Q: The target is a putative bacterial transcriptional regulator: MIDLVFGRWTTPVLWVLNHHGKLRFTEVQKLLPDCTPKVLTQRLRQLEADGLVTRTYYAEMPPRVEYESTELARTLIPVFNALADWSDQHLAEVLAARAAYQGD

The starting binder is a nanobody: EVQLLESGGGLVQPGGSLRLSCAASGFLSEYDVLSWVRQAPGKGPEWVSGIKIINGRTYYADSVKGRFTISRDNSKNTLYLQMNSLRAEDTAVYYCARYFEHLLLVSEGYRGQGTLVTVSS

Modelled complex:
């Protein structure tokens, strides 16, 4: 399903977790600063519900919560790599088009 | 929040060279693309060049390839545009711009106030 993986911010969150390992919420925010906390919370919850992210609570002082992609989510790495390769090859064309667009 | 301040514009003769600078303050993501966009009098904006923070890959519009070089000084958080073999059609206000781009998710970027480059004899 496109929304499972390619919803707004869903793919970047999975990419970050696939490539950076276990991260706290604020560490994901630093890597994706344009993603608001509300949206990030919603995406992480959806990904957990879909079996793509594991949320782990550590009862420490202070408490710690970490997020990690699952084995299922890591099977998407070849798909994400193909998309990243396409972006690297064609970014100039995309940015040129966006700069010229006067969509009022 | 990222803030961008351009400098280095001025008057230059055709065939001359000029280097533009852009000081970026605030936090830059590894997924940012720093770019130069120009707007000539009476025309719409034109993207000129960009550099990806994550891997340093550079991109150029066909109109400037071989004449302009984009680069970045990571230690000073500064973006540069070296402009060589300048032509009258390069006359424009040059803006430094930041786009977040990751797997084709592109957010609206921030542009600075711009710096004027005039190429005339």

Where do they meet, numbering each chain sequentially rather than by an antibody scheme?

A: On a mostly helical surface. The binder's CDR1 and CDR3 cover a hydrophobic patch around target W9, P12, W15 and L32, bordered by D34. Its CDR2, framework and parts of those same loops lie along target L83 to R98. All structures and binding outcomes here are computed, not measured.

Q: The first step is Y31I+Y59N. In CDR1, Y31 touches target W15, V16, L31 and L32; in CDR2, Y59 meets target L91 and A92 and hydrogen-bonds to the D88 backbone. Can this variant out-bind the start?

A: No, it is predicted to fall far short. No reliable pose emerges, so the contacts offer no explanation, and either change could be responsible. The start remains the parent, meaning the best design so far.

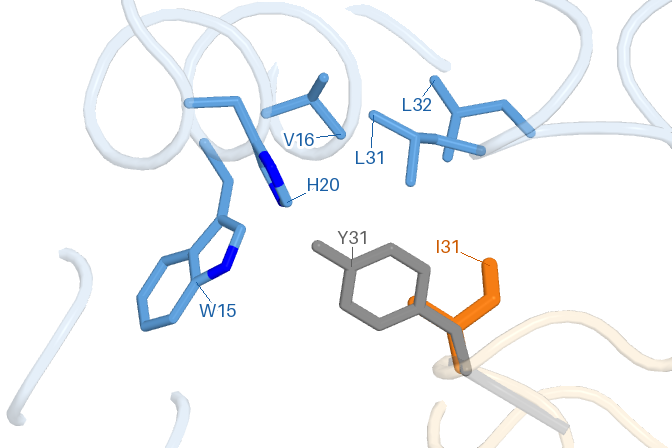
Y31I is overlaid on the parent's pose near target W15, V16 and L31, with the old side chain gray, the new one orange and target residues blue. The close-ups each come from a single predicted structure, whose polar contacts are dashed; a bond that most other predictions lack is treated as absent in the text.

Q: R57 in CDR2 rests against target D88. Would R57K bind more weakly than the parent, or more strongly?

A: Probably neither; the predictions are roughly equal, and R57 stays. Lysine only grazes target D88, suggesting that this packing matters little.

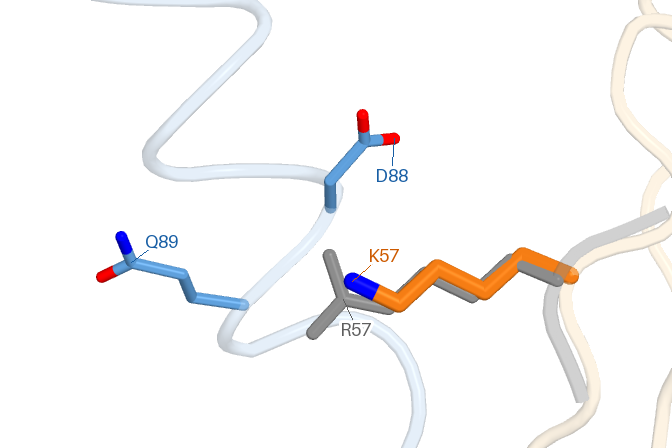
R57K is shown beside target D88 and Q89.

Q: Would Y31M, replacing the ring against target W15, V16, L31 and L32, be a gain or a loss?

A: Neither one, as modelled, so the parent stands. Methionine contacts target P12, W15 and L32, while several contacts shift elsewhere. A long, flexible hydrophobic chain can apparently substitute for the ring.

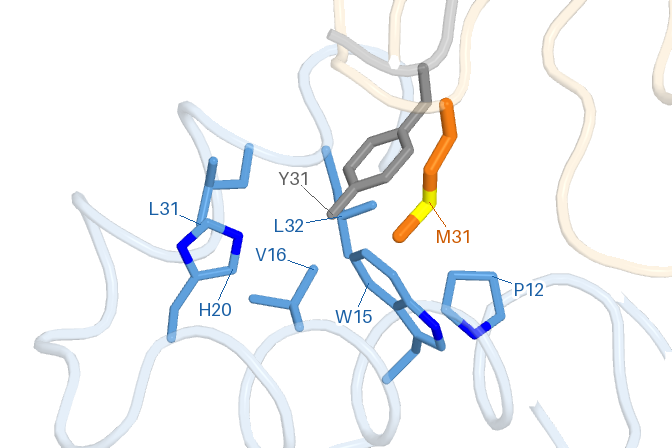
Y31M is shown among target P12, W15, V16 and L32.

Q: Y31N+L105A changes that same tyrosine and a CDR3 leucine lying against target R8, W9 and P12. Does it improve complementarity?

A: No, predicted binding worsens, and the pair is dropped. The pose is too uncertain to read. Both changes remove hydrophobic surface, a plausible cost, but their effects cannot be separated.

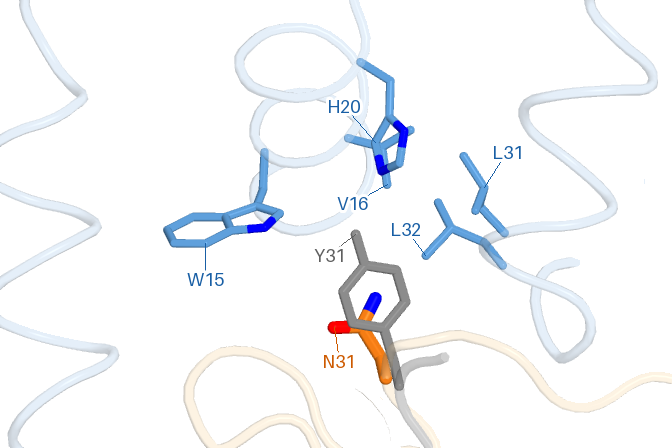
Y31N is shown near target W15, V16, L31 and L32.

Q: S35 in CDR1 just brushes target L95, while E101 in CDR3 hydrogen-bonds to target S87 and touches L91. Can S35M+E101I beat the parent?

A: No, it ties in the prediction and is not kept. M35 settles against target L95, and I101 holds target L91 without the hydrogen bond. A few packing contacts disappear elsewhere, so gains and losses may cancel.

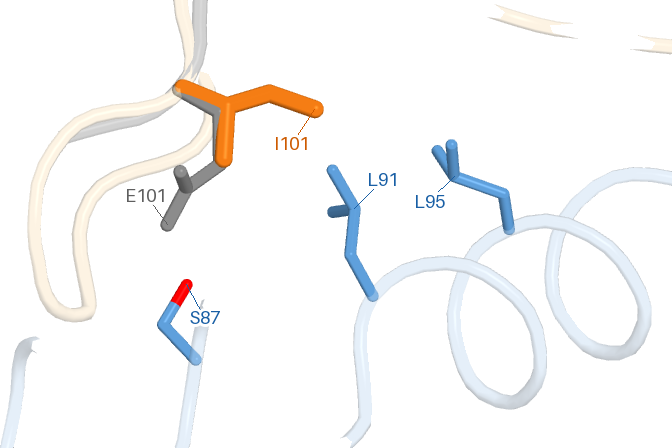
E101I is shown with target S87, L91 and L95.

Q: H102 in CDR3 sits against target P12 and W15. Would H102L weaken binding or strengthen it?

A: Strengthen it, by the prediction, and this variant becomes the parent. Leucine touches the same two residues, whose nonpolar rings probably suit it better than polar histidine. Binder Y31 also gains a hydrogen bond to target W15, and binder L103 reaches target F80.

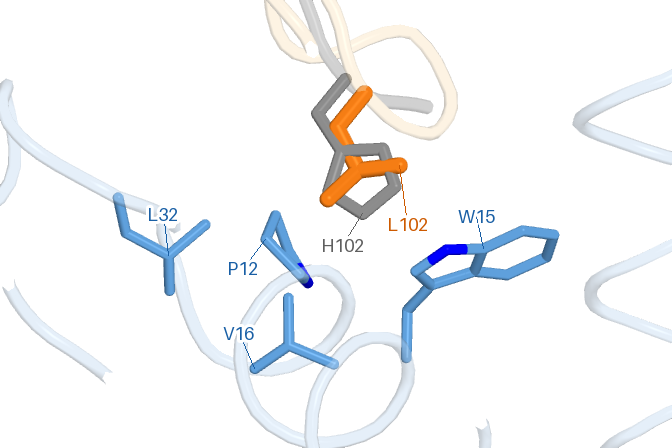
H102L is shown against target P12 and W15.

Q: Binder Y31 now hydrogen-bonds to target W15 and H20 and contacts V16 and L31. Is Y31I alone a gain or a loss?

A: A large predicted loss, so tyrosine stays. Isoleucine touches only target L32. Since methionine is tolerated in the earlier parent, the problem is probably less the missing hydrogen bonds than a short, branched chain failing to reach target W15.

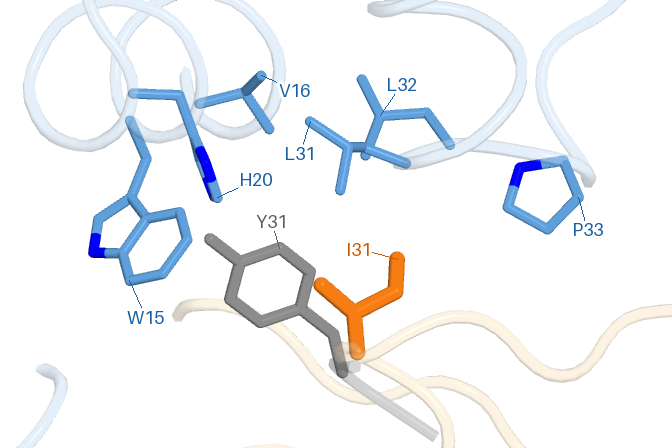
Y31I is shown among target W15, H20, L31 and L32.

Q: The binder's R98, in CDR3, forms a salt bridge with target D34. Does R98K improve the fit?

A: No, computed binding worsens, and arginine is retained. Lysine still makes the bridge, so the contacts do not explain the drop. Arginine's broader charged group may engage the carboxylate better.

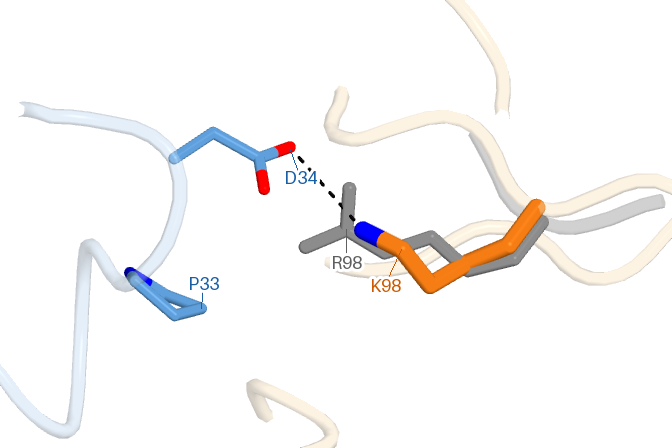
Binder R98K is shown beside target P33 and D34.

Q: E108 in CDR3 lies against target Q102 and hydrogen-bonds to it. Can E108G out-bind the parent?

A: Yes, it is predicted to, and the change is carried forward. Glycine only skims target D34 and Q102, but binder Y110 now rests on Q102. Removing a negative charge near target D34, or freeing the loop's backbone, may outweigh the lost bond.

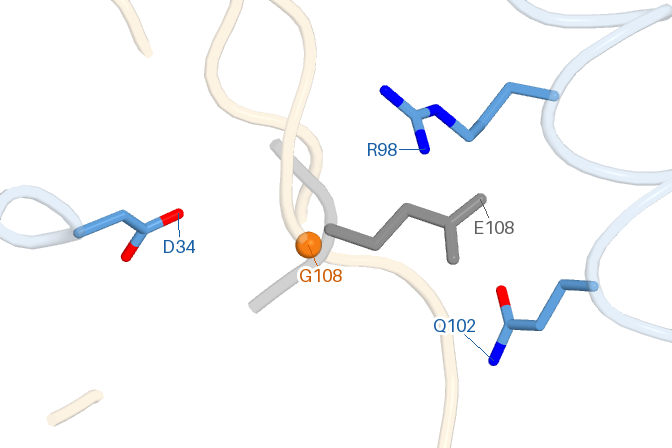
E108G is shown with target D34, R98 and Q102.

Q: F100 in CDR3 contacts target W9, L32 and P33. Would F100L bind more weakly or more strongly?

A: Probably neither; it is modelled as about equal, and the parent is unchanged. Leucine keeps those contacts and adds target D34, so an aromatic ring seems unnecessary here.

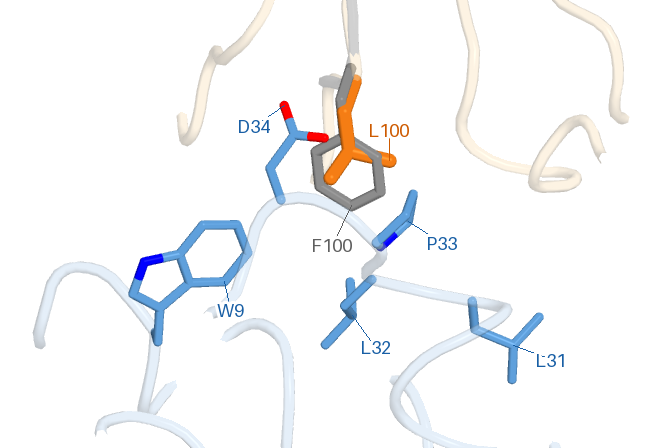
F100L is shown among target W9, L32, P33 and D34.

Q: Y31A+Y59V replaces the tyrosine bonded to target W15 and H20, and the one now touching just target L91. A gain or a loss?

A: A large computed loss, and neither change is kept. V59 still meets target L91, whereas A31 has no stable contact. That suggests position 31 is the cause, though this step does not isolate it.

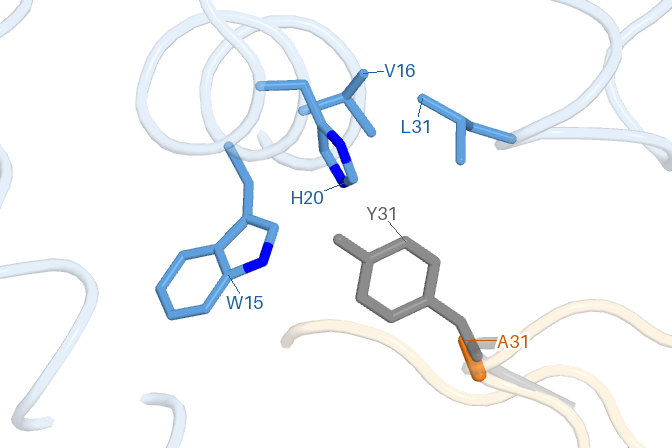
Y31A is shown near target W15, V16, H20 and L31.

Q: V106 in CDR3 leans on target R98, and its backbone hydrogen-bonds to target R8 and R98. Does V106I improve complementarity?

A: No, expected binding is essentially unchanged, so valine stays. Isoleucine adds contact with target V94 and L95, and its backbone bonds to target R98 alone. Touching more residues need not mean a better interface.

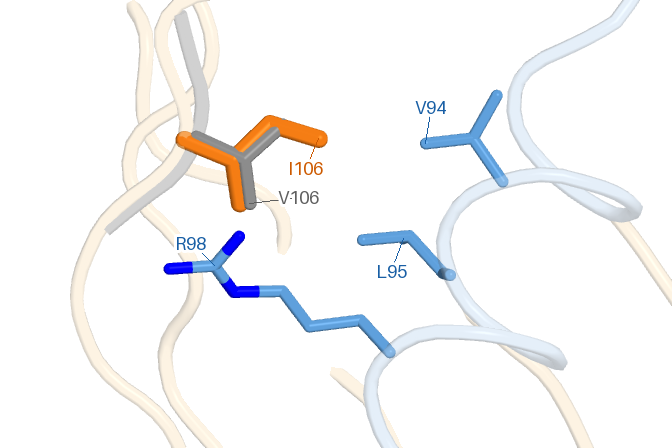
V106I is shown beside target V94, L95 and R98.

Q: In CDR3, L102 lies on target P12 and W15, and G109 scarcely reaches target Q102. Can L102H+G109E outdo the parent?

A: No, it falls far short in the prediction and is set aside. Histidine keeps both contacts, but binder Y31 loses its hydrogen bond to target W15, and E109 finds no lasting partner. Undoing H102L probably contributes; the glutamate's share is unknown.

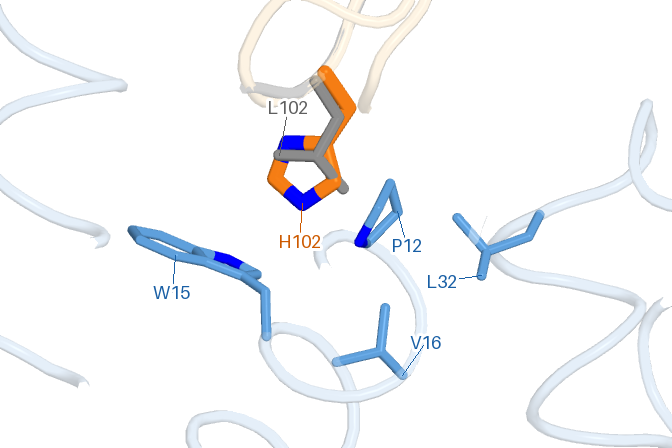
L102H is shown against target P12 and W15.

Q: Y99 in CDR3 covers target L95 and R98. Would Y99Q be weaker or stronger?

A: Weaker, as modelled, so the parent holds. Glutamine hardly reaches either residue, and binder V33 and V37 lose contact with target L95 and A99, respectively. The broad ring probably helps seat the binder along this helix.

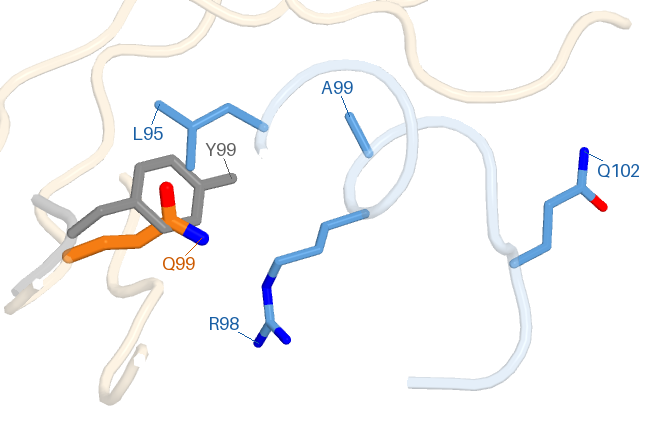
Y99Q is shown with target L95, R98 and A99.

Q: In CDR3, L103 nestles among target T11, W15, F80, L83 and A84, while Y110 touches target Q102 and bonds to it through the backbone. Would L103Y+Y110N be a gain or a loss?

A: A large predicted loss, and both are discarded. Y103 keeps the same neighbours, while N110 makes no steady contact. Crowding of the leucine's pocket, loss of the hold on target Q102, or both could be responsible.

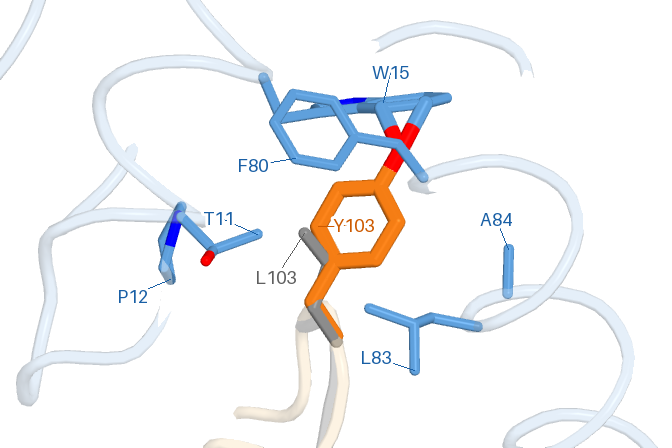
L103Y is shown among target T11, W15, F80, L83 and A84.

Q: Binder F100 still touches target W9, L32 and P33, and binder E101 still bonds to target S87 and meets L91. Does F100L+E101V improve the fit?

A: Yes, predicted binding improves, making this the new parent. L100 adds contact with target D34, and V101 keeps target L91 while giving up the hydrogen bond. Because F100L alone ties, the gain likely needs E101V, by itself or in combination. A compact nonpolar chain may suit target L91, though the contacts do not show why isoleucine, paired with S35M in an earlier parent, only ties.

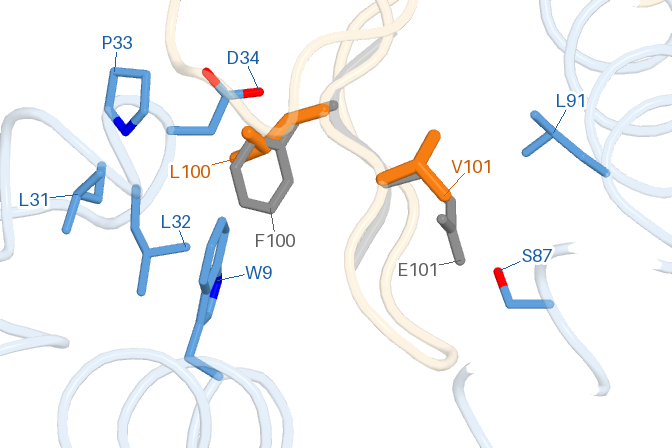
F100L+E101V is shown with target W9, L32, D34, S87 and L91.

Q: Which design comes out best overall?

A: The one carrying F100L+E101V+H102L+E108G, which has a confidently modelled interface and is predicted to bind far better than the start: EVQLLESGGGLVQPGGSLRLSCAASGFLSEYDVLSWVRQAPGKGPEWVSGIKIINGRTYYADSVKGRFTISRDNSKNTLYLQMNSLRAEDTAVYYCARYLVLLLLVSGGYRGQGTLVTVSS

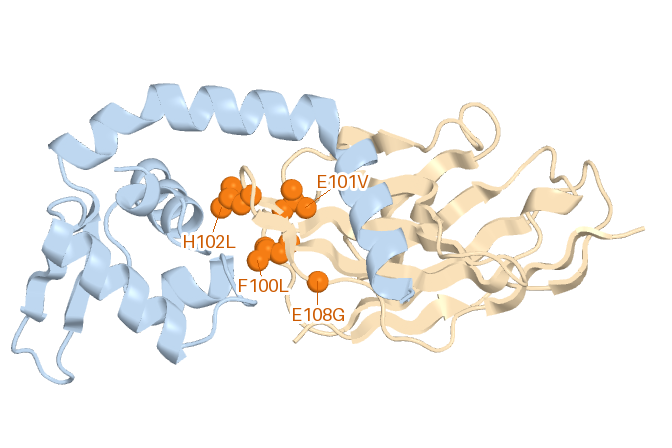
The whole final complex shows the target in pale blue, the binder in pale orange and the side chains that differ from the start as orange spheres.

Q: What does this target want from a binder?

A: The predictions favor a hydrophobic stretch in CDR3: leucine or phenylalanine at 100, valine at 101 alongside L100, and leucine at 102 against target P12 and W15. Binder position 31 appears to need a side chain long enough to reach target W15, such as tyrosine or methionine. They also favor binder Y99 against target L95, binder R98 facing target D34, and glycine over glutamate at 108. Binder positions 57 and 106 tolerate conservative changes.

They argue against shorter side chains at binder position 31, lysine at 98, glutamine at 99 and histidine at 102. Binder Y59, L103, L105, G109 and Y110 are prudent to keep, though that evidence comes only from paired changes. Here, well-fitted nonpolar packing often seems to count for more than preserving a side-chain hydrogen bond.